Substitutions in a minibinder against an SRPBCC family protein

The target was an SRPBCC family protein from Rhodospirillales.

Target sequence: MTISVDIHRDKREVIAAAYDRVSGLMDDLPATLAHFPSLETLAPLGDERYHWKLSPLGPITHRVRIDFATAFKVERHKGHLSFEPVKGVGSAAIGGRILLQPLDGERTQLQMTIKGTVHVPLSFLLKPLAAPIVAREFNGLVDGFVANLQRAHL

Starting binder sequence: MSEQERKVFRKLLRLRRSGGNFKAFIPLFSRFVKIIDDADGDSDETIEEIEELLDDVDEVLDS

Structure prediction before any mutation:
């Protein structure tokens, strides 16, 4: 018995590093994705697809384990990184994009959209109570990812 | 769900909507989930647990 919780996070942040340096994050996806908090394993599936396994999450779930797979597409010349869920894998379907734009010679703007659905082993009756908790936990992971990227460029 | 369980559910929704007390909401919600997942909702222990939870939720709502 599971509930389906929609998630959506938009971030717009400045990284205190030149575009040429920050855009390097698109050249090594495993190294970049390793900044995601609570990432236990990241396994390549081929064709720019990765399986994510997160450490158990959530005070409400007492250690709900979330795993999912994403298929990435890098448009290096545009500073665009996008990803879509790999269907039928795991307990979540997560997609989104990262856009990098130079602000000046010393700063880069990062825009990030992540959205998807997380399945949690709770009764449907509990969905109205659980949904904001799941969203808060997921948004915290996204915020931590961006913060770790910012820190890595200092 | 019993009438007492429905009362707790409605009050937890109210606490969640209040916005400023999310840290207090989480442990109360976790206790509620445990009670709901208990297969013996008619035991004296379960009835006492839901009544205690109701009192605790009321205290947070009133604070």
């Amino acid at each position: 018995m599971t509930i389906s919780v929609d998630i959506h996070r938009d971030k717009r942040e400045v990284i205190a590093a030149a575009y040429d340096r920050v855009s390097g994050l698109m050249d090594d996806l495993p190294a970049t994705l390793a900044h995601f908090p609570s990432l236990e394993t990241l396994a390549p599936l081929g064709d720019e697809r990765y399986h994510w396994k997160l450490s158990p999450l959530g005070p409400i779930t007492h250690r709900v384990r979330i795993d999912f797979a994403t298929a990435f597409k890098v448009e290096r010349h545009k500073g665009h990184l996008s990803f879509e869920p790999v269907k039928g894998v795991g307990s979540a379907a997560i997609g989104g994009r990262i856009l990098l734009q130079p602000l000046d010679g010393e700063r880069t703007q990062l825009q990030m959209t992540i959205k998807g659905t997380v399945h949690v082993p709770l009764s449907f009756l509990l969905k109205p109570l659980a949904a904001p908790i799941v969203a808060r936990e997921f948004n915290g992971l996204v915020d931590g990812f961006v913060a770790n990227l910012q820190r890595a460029h200092l | 769900m019993s009438e007492q369980e429905r009362k707790v559910f409605r009050k937890l929704l109210r606490l969640r909507r209040s916005g400023g007390n999310f840290k207090a909401f989480i442990p109360l919600f976790s206790r509620f989930v445990k009670i709901i997942d208990d297969a013996d909702g008619d035991s004296d222990e379960t009835i006492e647990e839901i009544e205690e939870l109701l009192d605790d939720v009321d205290e947070v709502l009133d604070s």

All complexes described here were modelled, and every binding outcome is a prediction from them, not a measurement.

1. The binder substitutions L12W and F25H were computed to be unfavorable against the starting design, which served as the first reference. They enlarged a hydrophobic side chain in helix 1 and put a polar ring in helix 2. Neither design had a reliably placed complex, so no contact could account for the difference.

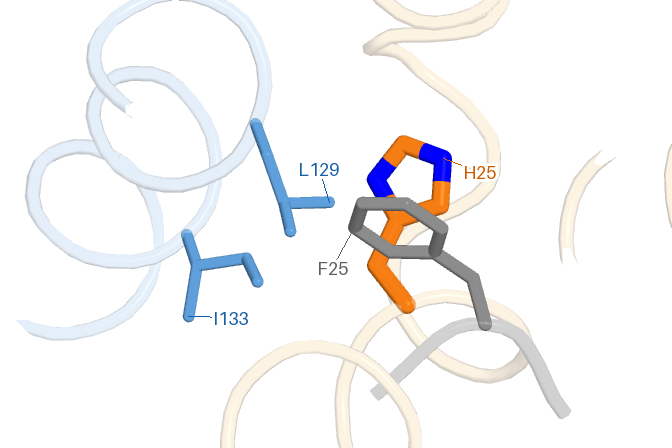
Binder substitution F25H beside target L129 and I133, with the old side chain gray, the new one orange and target residues blue. In every panel, a dashed line is a polar contact in that particular model; the text follows the consensus of the predictions, so the two can differ.

2. With L13F and F25L, the modelled interaction got weaker. Helix 1 of the binder gained an aromatic ring while helix 2 lost one. Both positions stayed hydrophobic, but the binding geometry remained uncertain, and the reference was kept.

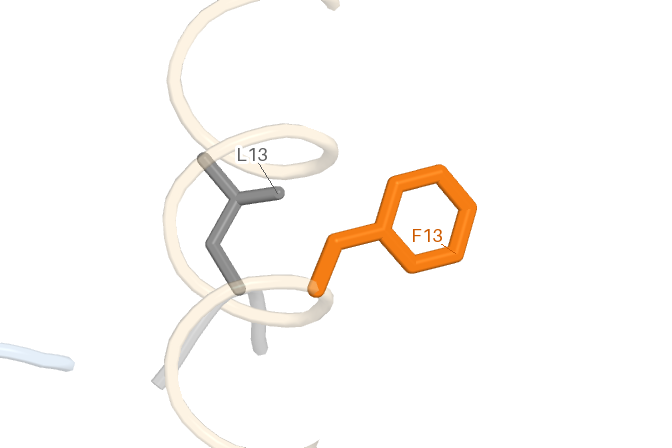
L13F, with the old binder laid onto the new pose and no target residue near enough to draw.

3. L12Y with F29L made the binder less likely to bind, by the model. Again a ring was added to helix 1 and removed from helix 2, and there were no dependable contacts to interpret.

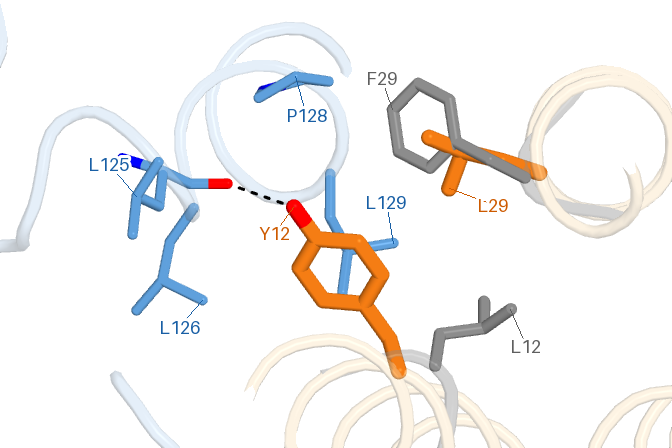
L12Y and F29L near target L125, L126, P128 and L129, with the old binder laid onto the new pose.

4. The pairing of L13Y and F32L was predicted to destabilize the complex. Tyrosine brought bulk and a hydroxyl to helix 1, and leucine offered less nonpolar surface in helix 2. How the binder sat on the target was still unresolved.

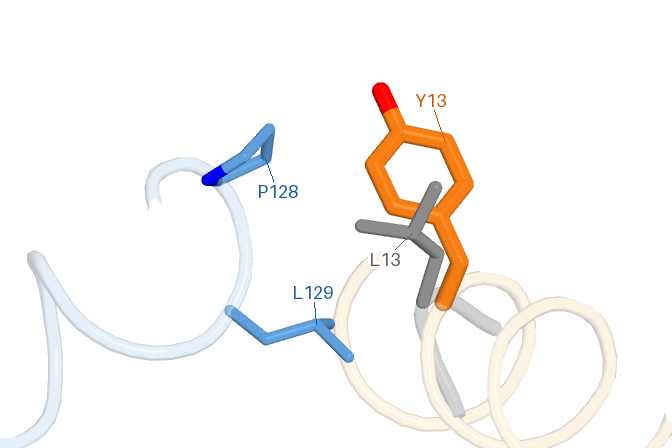
L13Y beside target P128 and L129.

5. R16Y and S30L were together computed to be unfavorable. They replaced a charged residue in helix 1 and a small polar one in helix 2 with more hydrophobic side chains. The added nonpolar surface did not produce a well-defined complex.

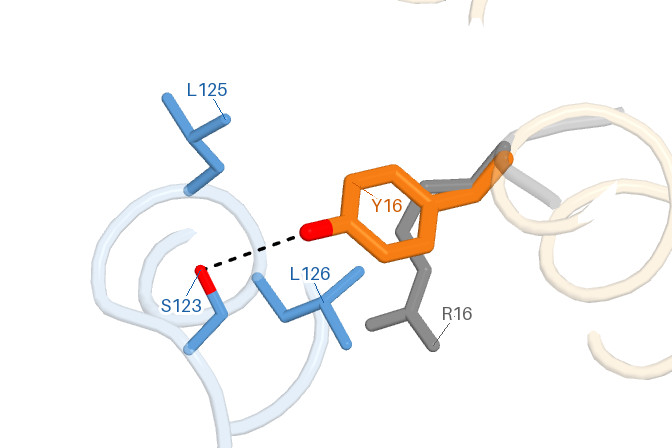
R16Y near target S123, L125 and L126, with the old binder laid onto the new pose.

6. F22Y with V33A left predicted binding essentially unchanged. Both lay in helix 2 of the binder, one adding a hydroxyl to a ring and the other shortening a branched side chain. The placement stayed uncertain, and the pair was not retained.

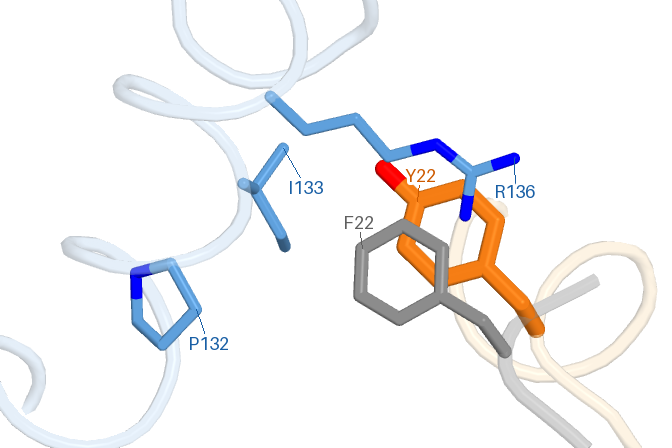
F22Y beside target P132, I133 and R136.

7. After L12R and R16D, the modelled interaction got weaker. Helix 1 had traded a leucine for a positive charge and reversed another charge one turn away. Without a trustworthy pose, the cause could not be located.

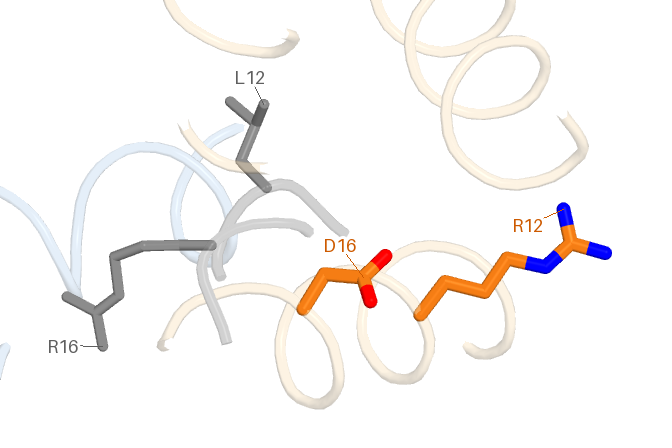
L12R and R16D, with the old binder laid onto the new pose and no target residue near enough to draw.

8. The binder carrying F25V and F29D was less likely to bind, by the model. Neighboring rings on helix 2 gave way to a small hydrophobe and a carboxylate, which is costly to bury, though no reliable contacts were available to confirm such a penalty. The starting design remained the reference.

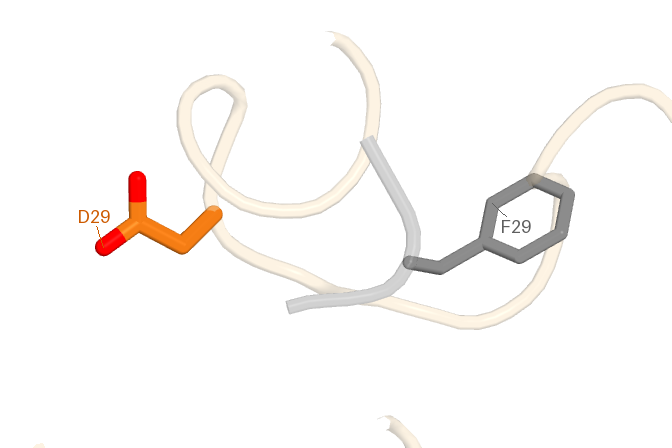
F29D, with the old binder laid onto the new pose and no target residue near enough to draw.

9. With P27A and S30G, the modelled interface improved greatly. The binder now took a defined position, in which G30 formed a backbone hydrogen bond to T61 in a target loop, while A27 made no consistent contact. Glycine may have let helix 2 approach the loop closely, and removing proline restored a backbone NH that could have regularized the helix. The step did not separate these effects, and both substitutions entered the new reference.

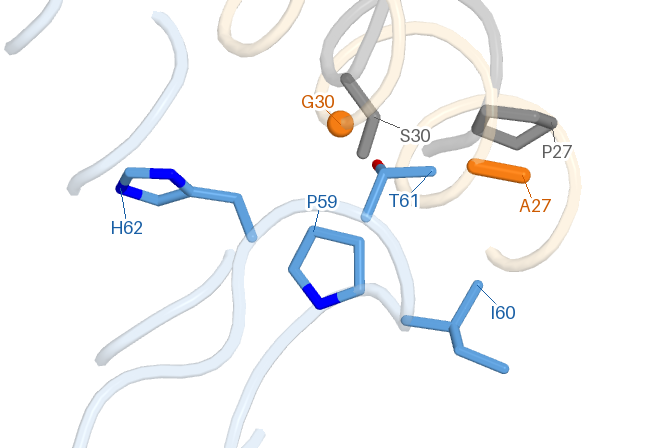
P27A and S30G beside target P59, I60, T61 and H62.

10. L12W and F29Y were predicted to destabilize the complex severely. In the reference, binder L12 lay against target L129, and binder F29 was nested among target L122, L129, A130 and I133. The variant lost this defined pose. A hydroxyl may have been ill suited to that nonpolar pocket, or tryptophan too bulky beside L129, and neither substitution was kept.

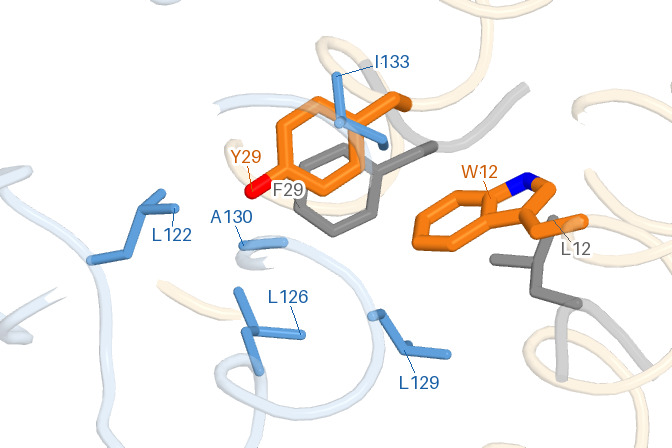
L12W and F29Y with target L122, L126, L129, A130 and I133.

11. The modelled interface deteriorated sharply with F22V and G30A. Binder F22 had covered target P132, I133 and R136, and G30 had bonded to T61, but the variant could no longer be placed reliably. Valine probably lacked the reach of the ring, and even a methyl group at position 30 may have crowded the target loop. Either could have been responsible, and the reference stood.

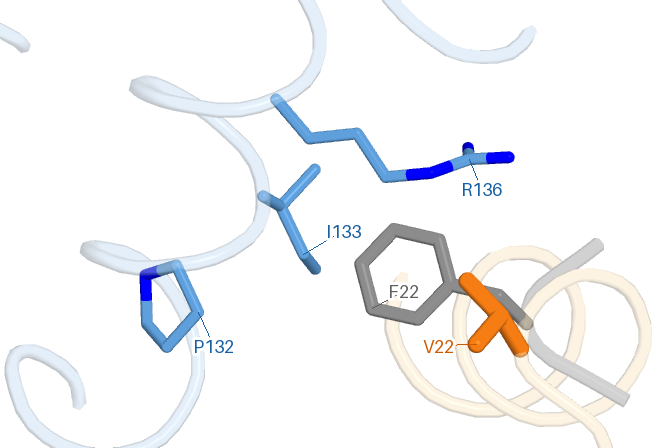
F22V beside target P132, I133 and R136.

12. I26V, made alone, was computed to be favorable and became the reference. Like the isoleucine before it, binder V26 rested against target P59 and I133. Elsewhere, binder I36 gained contact with target L126, while F22 lost contact with P132. Removing one carbon may have let helix 2 settle differently, bringing its far end against the target.

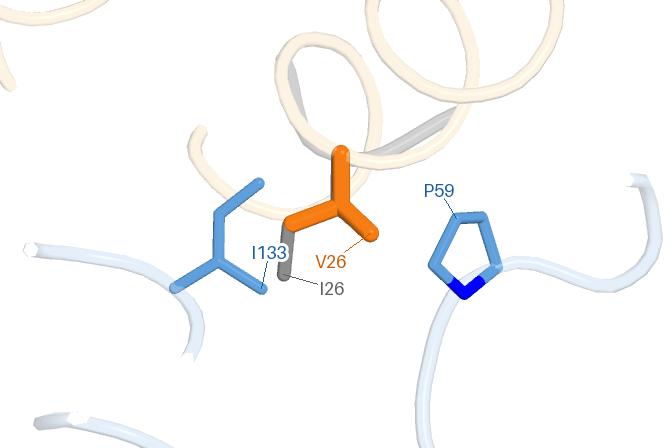
I26V beside target P59 and I133.

13. F22Y with K34T made no appreciable difference to the modelled interaction. Binder Y22 kept its contact with target R136, gave up I133 and formed a hydrogen bond to E137. Position 34 exchanged packing against T61 for a hydrogen bond to H62. Binder L13 also reached target P128, but R31 lost its backbone bond to T61. Gains and losses apparently balanced, and the reference was unchanged.

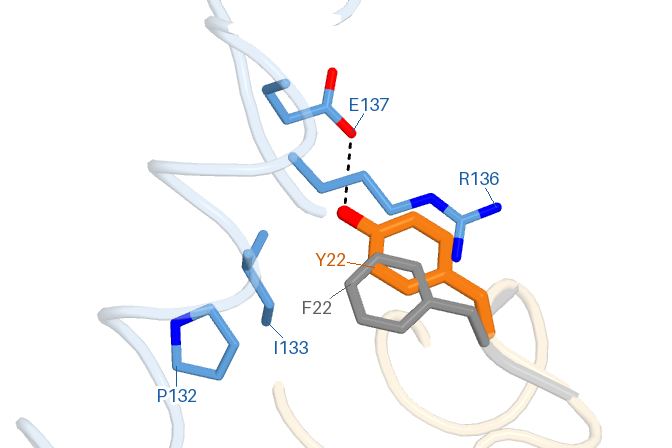
F22Y with target P132, I133, R136 and E137.

14. L13K and V33A were computed to be about neutral. Binder K13 still lay against target L129, presumably through its aliphatic stem. A33 kept the contact with target H62 but no longer reached L122, while binder F29 gained L126 and D37 formed a hydrogen bond to H62. These new contacts brought no net predicted advantage, and the pair was not carried forward.

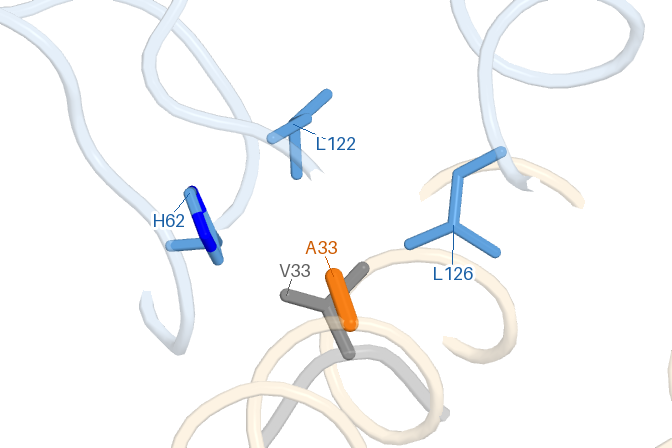
V33A with target H62, L122 and L126.

15. F22Y and V33A, now made on the reference from step 12, were predicted to stabilize the complex. Binder Y22 again exchanged contact with target I133 for a hydrogen bond to E137, staying against R136. A33 retained H62 and released L122, and the contacts of F29 with L126 and D37 with H62 reappeared. Binder F9 lost L126, and K34 lost T61. The hydroxyl plausibly suited the charged edge of the site, and alanine may have allowed a closer approach to H62, but neither was tested alone. The same pair had been neutral in step 6, which suggested that its value depended on the intervening changes to helix 2. This design became the reference.

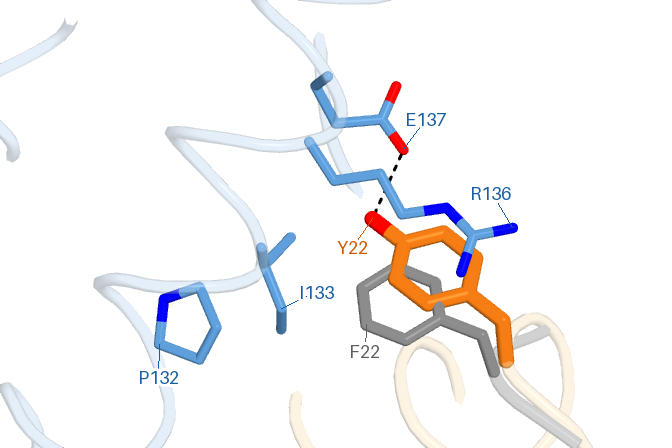
F22Y with target P132, I133, R136 and E137.

16. With M1H and L13Q, the binder was about as likely to bind as before, by the model. M1, in the terminal loop, had only grazed target L125, and H1 had no lasting contact. Q13 maintained the packing against target L129, as lysine had. Binder K34 regained T61, while R16 lost its hydrogen bond to the backbone of P128. Position 13 appeared to tolerate flexible polar side chains, but the reference was retained.

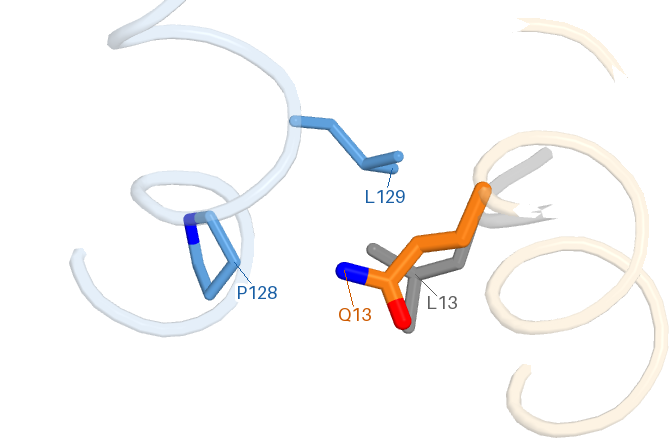
L13Q beside target P128 and L129.

17. L12W with V26L was computed to be strongly unfavorable. Binder L12 had contacted target L129, and V26 had fitted against P59 and I133, but the variant had no dependable pose. Leucine may have been too long at a position where valine had outperformed isoleucine. However, every variant containing L12W had fared worse, always with a second substitution, so the loss could not be assigned. The reference was kept.

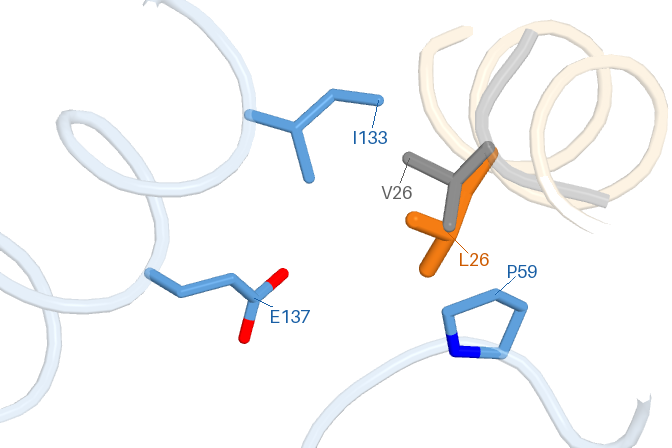
V26L with target P59, I133 and E137.

The best design was that of step 15, carrying F22Y, I26V, P27A, S30G and V33A. It had a confidently modelled interface and was predicted to bind far better than the starting design.

Final binder sequence: MSEQERKVFRKLLRLRRSGGNYKAFVALFGRFAKIIDDADGDSDETIEEIEELLDDVDEVLDS

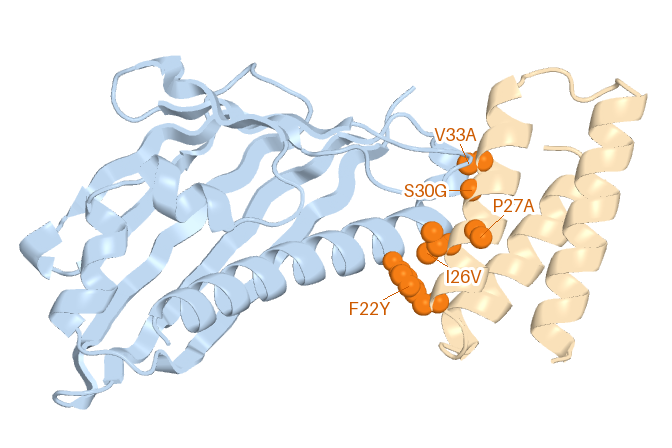
The final complex, with the target pale blue, the binder pale orange and side chains that differ from the start as orange spheres.

The predictions favored a hydrophobic binder face against the target's helical surface around L126, L129 and I133. Binder F29 lay at its center, touching these residues as well as L122 and A130, flanked by F25, F32 and I36. Helix 1 covered L129 with F9, L12 and L13, of which position 13 also accepted lysine or glutamine.

Toward the target loop containing P59, T61 and H62, the predictions favored small binder side chains: valine at 26, glycine at 30 and alanine at 33, with alanine in place of proline at 27. Only the valine's benefit was shown in isolation. Hydrogen bonds bordered the nonpolar core, from binder G30 and R31 to target T61 through backbone groups, D37 to H62, R16 to the backbone of P128, and Y22 to E137, with the tyrosine ring against R136.

The models argued against replacing binder L12 with an aromatic or charged residue, giving up the phenylalanines at 25, 29 and 32, removing the ring at 22, or adding bulk at 26 or 30. These cautions came mostly from paired substitutions, several without a reliable pose, and so applied more firmly to the combinations than to any one residue.